Side-chain swaps in an antibody Fv directed at Paenibacillus Host factor-I protein

The target was Host factor-I protein from Paenibacillus, or possibly one domain of it. Its site comprised a helix near the amino terminus, the following loop and a neighbouring strand. All structures were computed, and every verdict on binding came from a prediction about the interface, not from a measurement.

Target sequence: MKLIDRYNIYFLSLSKITVFLSNGRIVRGHIIQLHDDFLSIHDRTYGPIDIPFQSVVAVAPMSNLRKRTKKKRVVRTQAIPLSQA

Starting antibody: VH: QVQLQQPGAELVKPGASVKLSCKASGYTFTDSNMNWVKQRPGQGLEWIGNINPDSGLANYNEKFKRKATLTVDTSSSTAYMQLSSLTSDDSAVYYCVRHDLESLEGFYWGQGTLVTVSA VL: DIVMTQAAPSVSVTPGESVSISCRSSKSLKNRFNISFFYWFLQRPGQSPQLLIYRISSRASGVPDRFSGSGSGTAFTLRISRVEAEDVGVYYCLQFYNRRLTFGAGTKLELK

A model of the two together, with the target as the first chain:
């Protein structure tokens, strides 16, 4: 499964996610739209933010953040094949 | 076993509101989206909207945007749909439907609640 | 918005024979992520809908092999061989696209 397939699952399910960027910044919100080479995410503070896929280091569901002292949860290209049967 | 418990019936008056419940068990409630579907007697299925219980975000069919409000209570694993300003057109069976995009067969239906709006 | 069309509101079939039920989407359902979100449901009299087919052609658990799905693009078909009394009910196609569910109007299967 490609990482883009994981992004599509988050988009379709209305998930809130944490996106870890290569510049060390973190963006949190839900995916507004997926494009060929970037995603648009709704941030509570800044509204729509366009993130090139190349700038993403890791993605995690925000539910893990709410449960404890926050540590990022890494979701990589070797991610879950659940959307493929 | 996945189960979605809905009350069998609700009798309501025109102009009132009703809040329908759907209690989930047999799976992690926050892992799957909950949909609501309307079926008038002898009629087809109509999608009202869905909600992600983890994020609390909801998406609505435009036809129902001013009729229905979807909420969840994660502490009780219960989804709710409030229907407002009821008319006879709202008399129908209302199903809650679990949809999990990551599972192969990801649809499970409640038994439905028959809402009757008595004139 | 997508419209799912089941052109036949009903079909009648002699027990033991085969029948096909058609569904068309108003728009090609290609997903750039290679995931097809097309389903068939059966609603028997007095019951909730039951999943028969997911991802166009995969049978749900416990569904007999006399049910099969096919299709691509905008046209989809459910085939039922050796129809039995328990198959009586209304068959709905369903698409999940862009966060939304869209049902066909249903096709009622009756025995002669």

Heavy- and light-chain residues carry the prefixes H: and L:, while target residues have none. Numbering runs sequentially along each chain, without an antibody numbering scheme.

In the starting model, L:F37, L:F96 and H:L101 surrounded L12, and L:R99 hydrogen-bonded to the backbone of F11 and I31. H:N33, H:N52 and H:S55 bonded to the backbone at S13 or L14, while salt bridges joined H:E102 to R6, H:D54 to R66 and L:R32 to D36. Each trial was made from, and compared with, the best design so far, called the working design.

Trial 1 combined H:N52→M, L:R55→A and L:R99→F, and was predicted to be severely damaging. The antibody could no longer be placed reliably. H:N52 and L:R99 had hydrogen-bonded to the target backbone, whereas L:R55 had no stable contact. Nonpolar side chains are poor substitutes in such bonds, which may explain the loss.

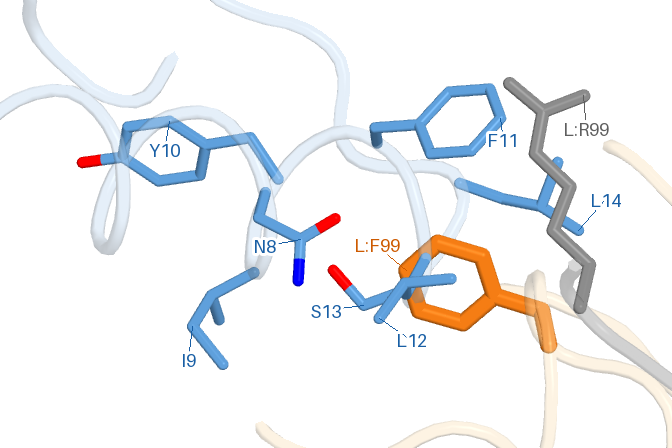
L:R99→F overlaid on the earlier pose near F11, L12 and L14, with the old side chain gray, the new one orange and target residues blue. Each close-up shows one of several predicted models, with close polar atoms joined by dashes; the discussion ignores those that don't recur across predictions.

With H:H99→Q, L:F33→N and L:F37→Y in trial 2, the modelled interface improved. L:F33 had rested on I4, N8 and L34; the asparagine instead met D5, a plausible partner for a small polar group. L:Y37 kept an aromatic ring against L12, and heavy position 99 had no stable contact before or after. No single swap could be credited, and all three entered the working design.

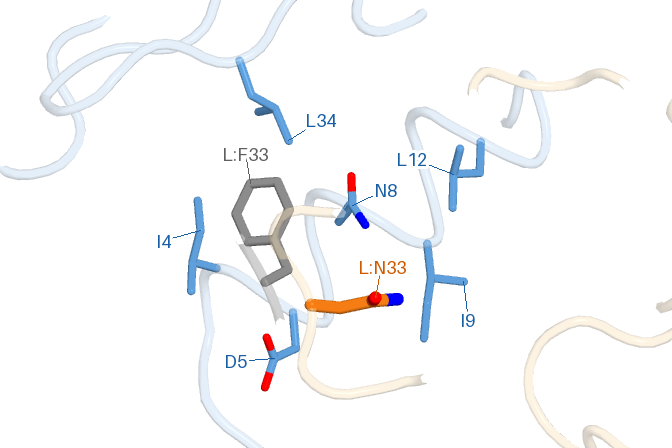
L:F33→N beside I4, D5, N8 and L34.

Trial 3 introduced H:A58→P, L:N33→H and L:F96→S, and the modelled interface deteriorated sharply. Serine only grazed L12, where phenylalanine had packed, suggesting a loss of hydrophobic cover. L:H33 contacted I4 instead of D5, and heavy position 58 remained marginal to L14. The antibody also shifted, and the salt bridge from L:R32 to D36 was lost.

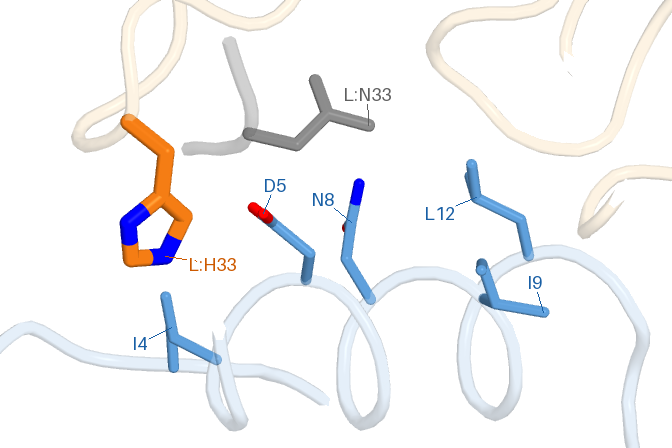
L:N33→H with I4, D5 and N8.

The swaps of trial 4, H:S55→G, L:N31→G and L:Y37→D, were predicted to be highly damaging. Aspartate gave up the tyrosine's contact with L12, as might be expected of a short, charged group beside leucine. H:G55 bonded to K16 through its backbone but lacked the serine's bond to L14, and L:G31 lost a faint contact with N8.

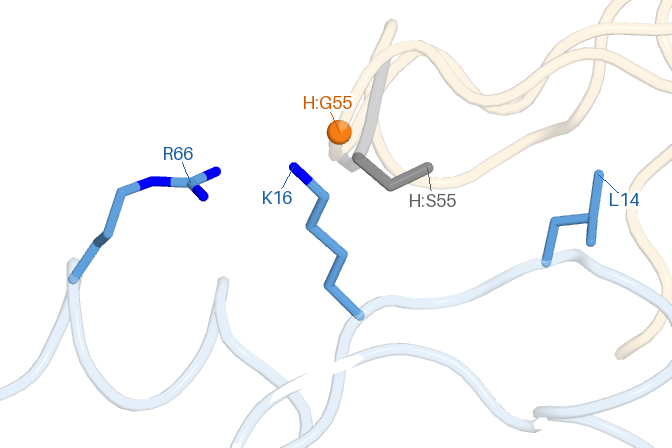
H:S55→G near L14, K16 and R66.

In trial 5, L:R32→K, L:Y37→T and L:R99→L caused a large deterioration of the modelled interface. No dependable binding geometry emerged. Lysine retained the charge that had paired with D36, but threonine offered less surface for L12, and leucine could not reproduce the bonds from L:R99 to F11 and I31.

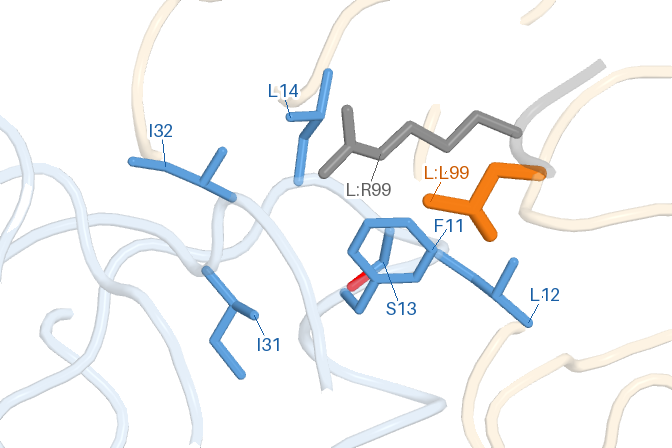
L:R99→L overlaid on the earlier pose, with F11, L12, L14 and I31.

Trial 6, comprising H:L57→K, L:R32→L and L:F96→V, was predicted to be very damaging. The swaps put a charge where H:L57 had lain against L14, K16 and H30, removed the partner of D36 and shrank a side chain covering L12. With the antibody's placement uncertain, their effects could not be separated.

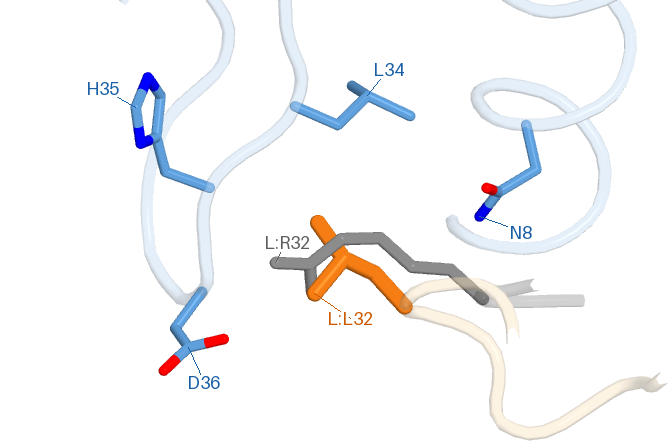
L:R32→L beside L34, H35 and D36.

After H:S55→N, H:A58→T and L:R32→L in trial 7, the modelled interface deteriorated. Asparagine preserved the bond to the L14 backbone, and threonine, like alanine, only brushed L14. L:L32 settled against I4, L34 and H35 but lacked the arginine's bond to L34 and salt bridge to D36. The H:D54 bridge to R66 also disappeared, so lost charge pairing may have contributed.

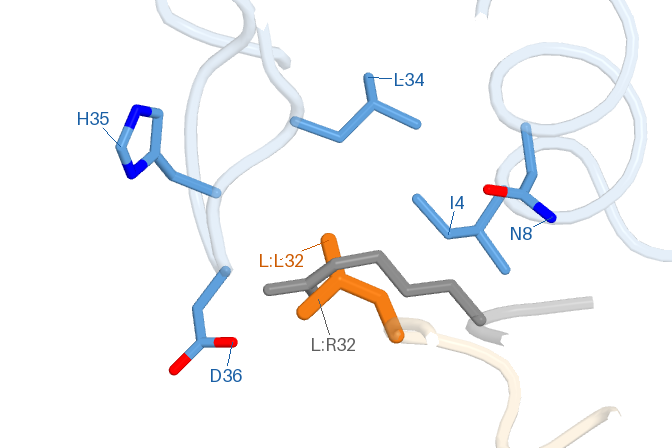
L:R32→L among I4, L34, H35 and D36.

Trial 8 brought together H:S55→N, L:F96→M and L:N98→D, which were predicted to be tolerated, with little net change. Asparagine again bonded to L14 and methionine maintained contact with L12, while L:D98 lost slight contacts with F11 and L12. In a shifted pose, gains at L14 and I9 apparently offset the loss of the R66 salt bridge and of H:L101 packing against L12. These swaps were not carried forward.

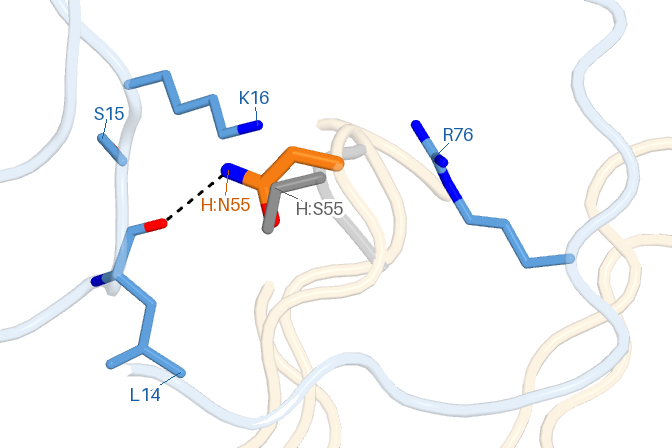
H:S55→N near L14, S15 and K16, with the old binder overlaid on the new pose.

For H:E102→D, L:N31→L and L:R99→W in trial 9, the prediction was severe damage. The model settled on no convincing arrangement. Tryptophan, though large, lacks arginine's charge and flexible reach toward the F11 and I31 backbone. Shortening H:E102 may also have strained its salt bridge with R6, whereas L:N31 had only skimmed N8.

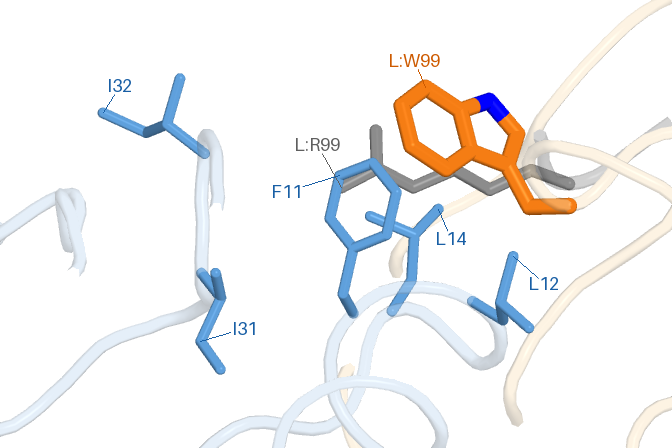
L:R99→W overlaid on the earlier pose, with F11, L14 and I31.

Trial 10 made the swaps H:S55→N, L:R32→L and L:F96→G, and was predicted to be damaging. The bond to L14 survived, but L:L32 exchanged polar bonds for packing around L34, and glycine scarcely reached L12. New contacts from L:Y37 to N8 and from L:I35 to D5 may have cushioned the removal of the ring.

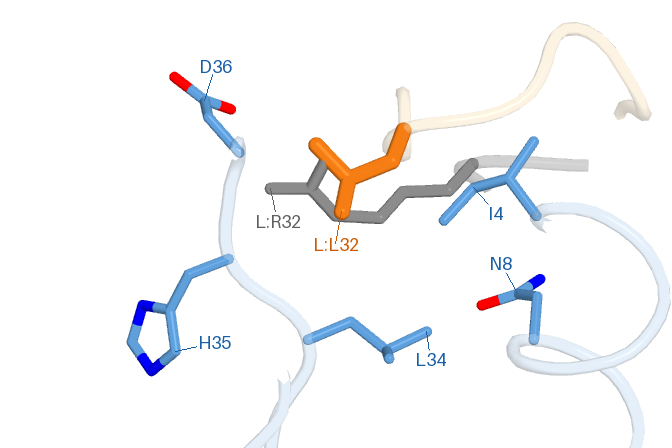
L:R32→L with I4, N8, L34, H35 and D36.

When trial 11 introduced H:S55→D, L:N31→V and L:N34→T, the modelled interface deteriorated greatly. No trustworthy pose remained. The two light-chain residues had made little or no contact, but H:S55 had bonded to the L14 backbone. Unlike serine or asparagine, a charged aspartate side chain cannot donate a hydrogen bond, a possible cause of the decline.

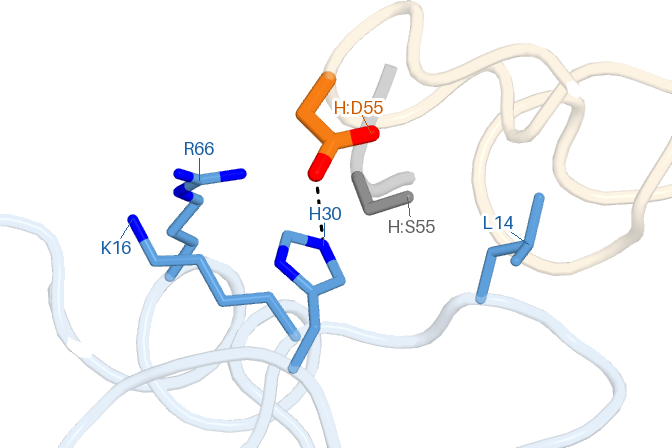
H:S55→D beside L14, K16, H30 and R66.

Trial 12 joined H:S55→D to L:R32→Q and L:I35→P, a set predicted to be strongly damaging. The complex was again poorly defined. Besides the loss of the serine donor, glutamine removed the charge facing D36. L:I35 had no persistent contact, although proline could have altered the shape of its loop.

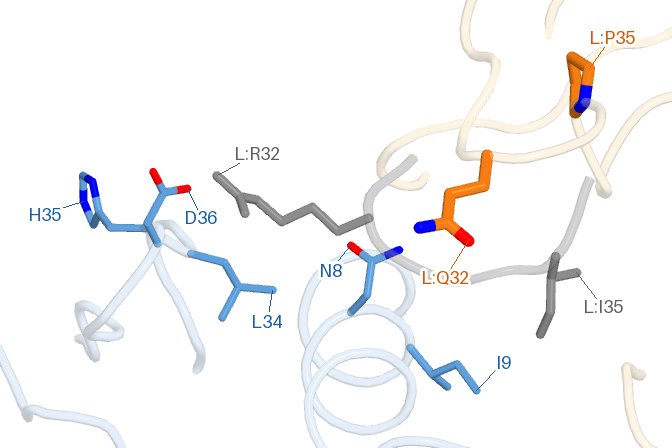
L:R32→Q and L:I35→P overlaid on the earlier pose, near N8, L34 and D36.

With H:S55→A, H:N59→V and L:N34→F in trial 13, the modelled interface deteriorated steeply. The antibody's position became uncertain. Only H:S55 had been firmly engaged, so removing the hydroxyl that bonded to L14 was the simplest explanation, though the other swaps could have contributed.

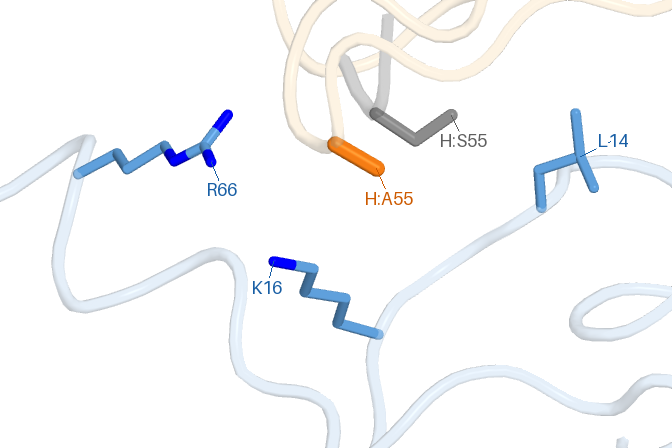
H:S55→A near L14, K16 and R66.

In trial 14, H:N59→L, L:R32→H and L:N98→I were predicted to be damaging. Histidine kept the bond to the L34 backbone but not the salt bridge to D36. Isoleucine gained packing against F11, which seemingly did not make up for that loss and for contacts shed at L14, by heavy positions 52 and 59, and at D5, by L:N33.

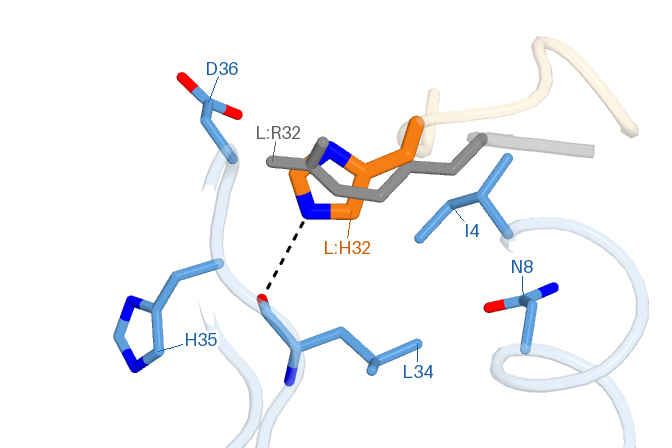
L:R32→H beside L34, H35 and D36.

Trial 15 combined L:N31→R, L:N34→S and L:F96→M, and the modelled interface improved. Where L:N34 had been unengaged, serine hydrogen-bonded to D5 through both backbone and side chain, donors well suited to a carboxylate. Methionine stayed against L12, and L:R31 found no lasting partner. Elsewhere, L:I35 reached D5 and H:E102 reached M1. The bonds to D5 were a plausible source of the gain, although no swap was isolated. All three joined the working design.

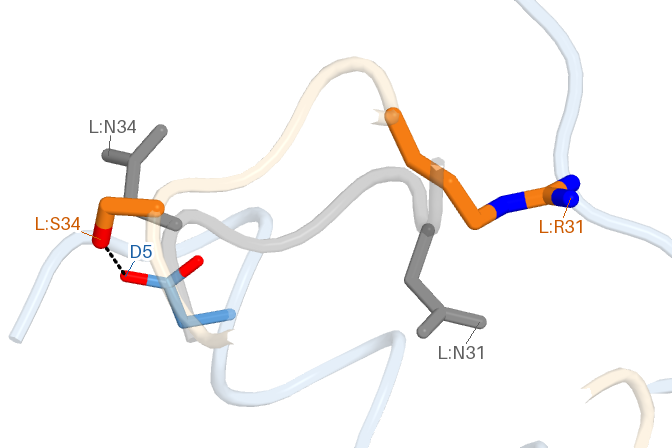
L:N31→R and L:N34→S with D5, the old binder overlaid on the new pose.

Trial 16 applied H:N33→H, H:L57→F and H:L101→F, with a severely damaging predicted effect. No reliable complex was obtained. The original residues had fitted against L12, S13, L14 and H30, and replacing each with a larger, rigid ring may have crowded that surface.

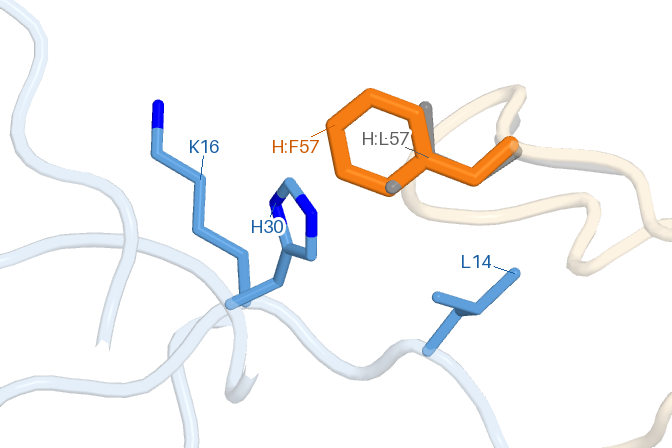
H:L57→F near L14, K16 and H30.

Following L:Y97→K, L:R99→F and L:L101→F in trial 17, the modelled interface deteriorated drastically. The antibody lacked a credible placement. Of these residues, only L:R99 had consistently touched the target, which again pointed to its backbone hydrogen bonds, though disturbance within the antibody remained possible.

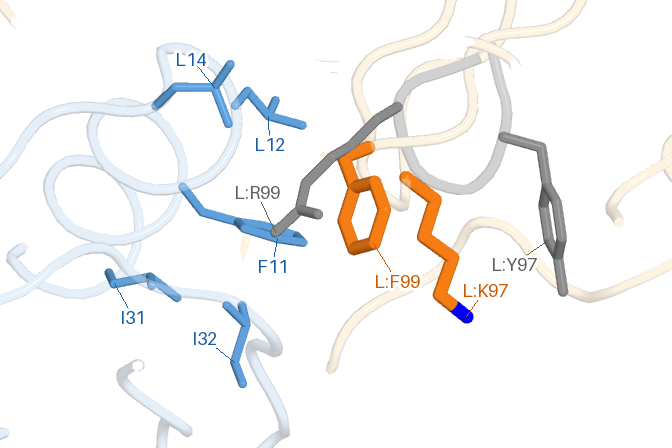
L:R99→F and L:Y97→K with F11, L12, L14 and I31.

Trial 18 introduced H:N33→V, L:R32→L and L:I35→R, and was predicted to be advantageous. Valine remained against S13, and H:N59 gained packing on L14. L:R35 lay against D5 as isoleucine had; its charge might have complemented the aspartate, but no salt bridge was seen. L:L32 relinquished the arginine's contacts with L34. That arginine had already ceased pairing with D36, perhaps making it easier to replace than before. The contacts did not clearly explain the gain, and all three swaps were kept.

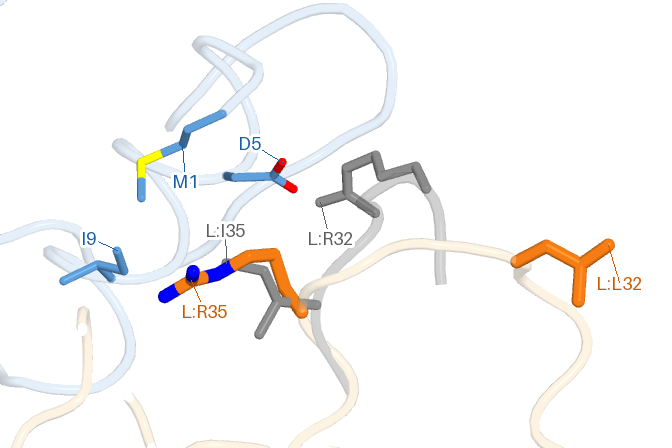
L:R32→L and L:I35→R with M1, D5 and I9, the old binder overlaid on the new pose.

The best design overall thus carried the swaps of trials 2, 15 and 18. Its modelled interface was greatly improved over the start, although confidence in that interface was only moderate.

Final antibody: VH: QVQLQQPGAELVKPGASVKLSCKASGYTFTDSVMNWVKQRPGQGLEWIGNINPDSGLANYNEKFKRKATLTVDTSSSTAYMQLSSLTSDDSAVYYCVRQDLESLEGFYWGQGTLVTVSA VL: DIVMTQAAPSVSVTPGESVSISCRSSKSLKRLNSRSYFYWFLQRPGQSPQLLIYRISSRASGVPDRFSGSGSGTAFTLRISRVEAEDVGVYYCLQMYNRRLTFGAGTKLELK

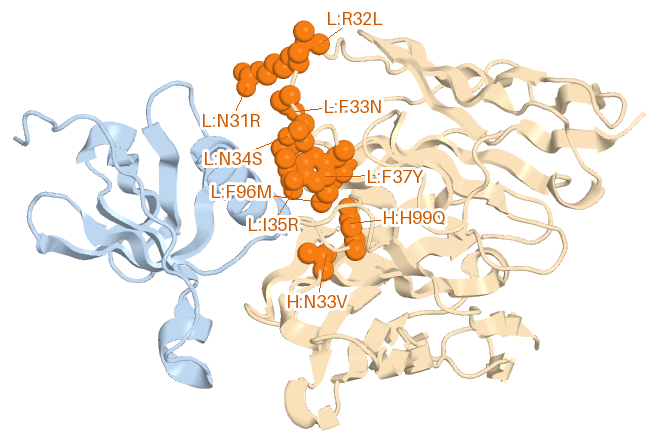
The whole final complex, with the target pale blue, the binder pale orange and side chains differing from the start as orange spheres.

Taken together, the predictions favored a binder that hydrogen-bonded to the target backbone while covering L12 and L14. Because swaps always came in groups, each positional preference remained an inference. The clearest was for arginine at light position 99, bonding to F11 and I31: every variant with a hydrophobic replacement lost its defined pose. Heavy position 55 suited a small, neutral donor to L14, either serine or asparagine, whereas glycine, alanine and aspartate accompanied large predicted losses.

Around L12, the models favored an aromatic residue at light position 37 and methionine or phenylalanine at light position 96, and disfavored small or charged substitutes. The best design also retained H:N52 for the S13 backbone, H:E102 opposite R6, and leucines at heavy positions 57 and 101, where added rings had fared poorly in combination.

The first light-chain binding loop offered the most room for change. There the predictions favored polar residues directed toward D5, notably L:S34 and L:R35, and accepted the loss of L:R32 only after the loop had formed hydrogen bonds to that aspartate. The changes to avoid were those that stripped donors from the target backbone, uncovered L12 or crowded the surface around S13 and L14.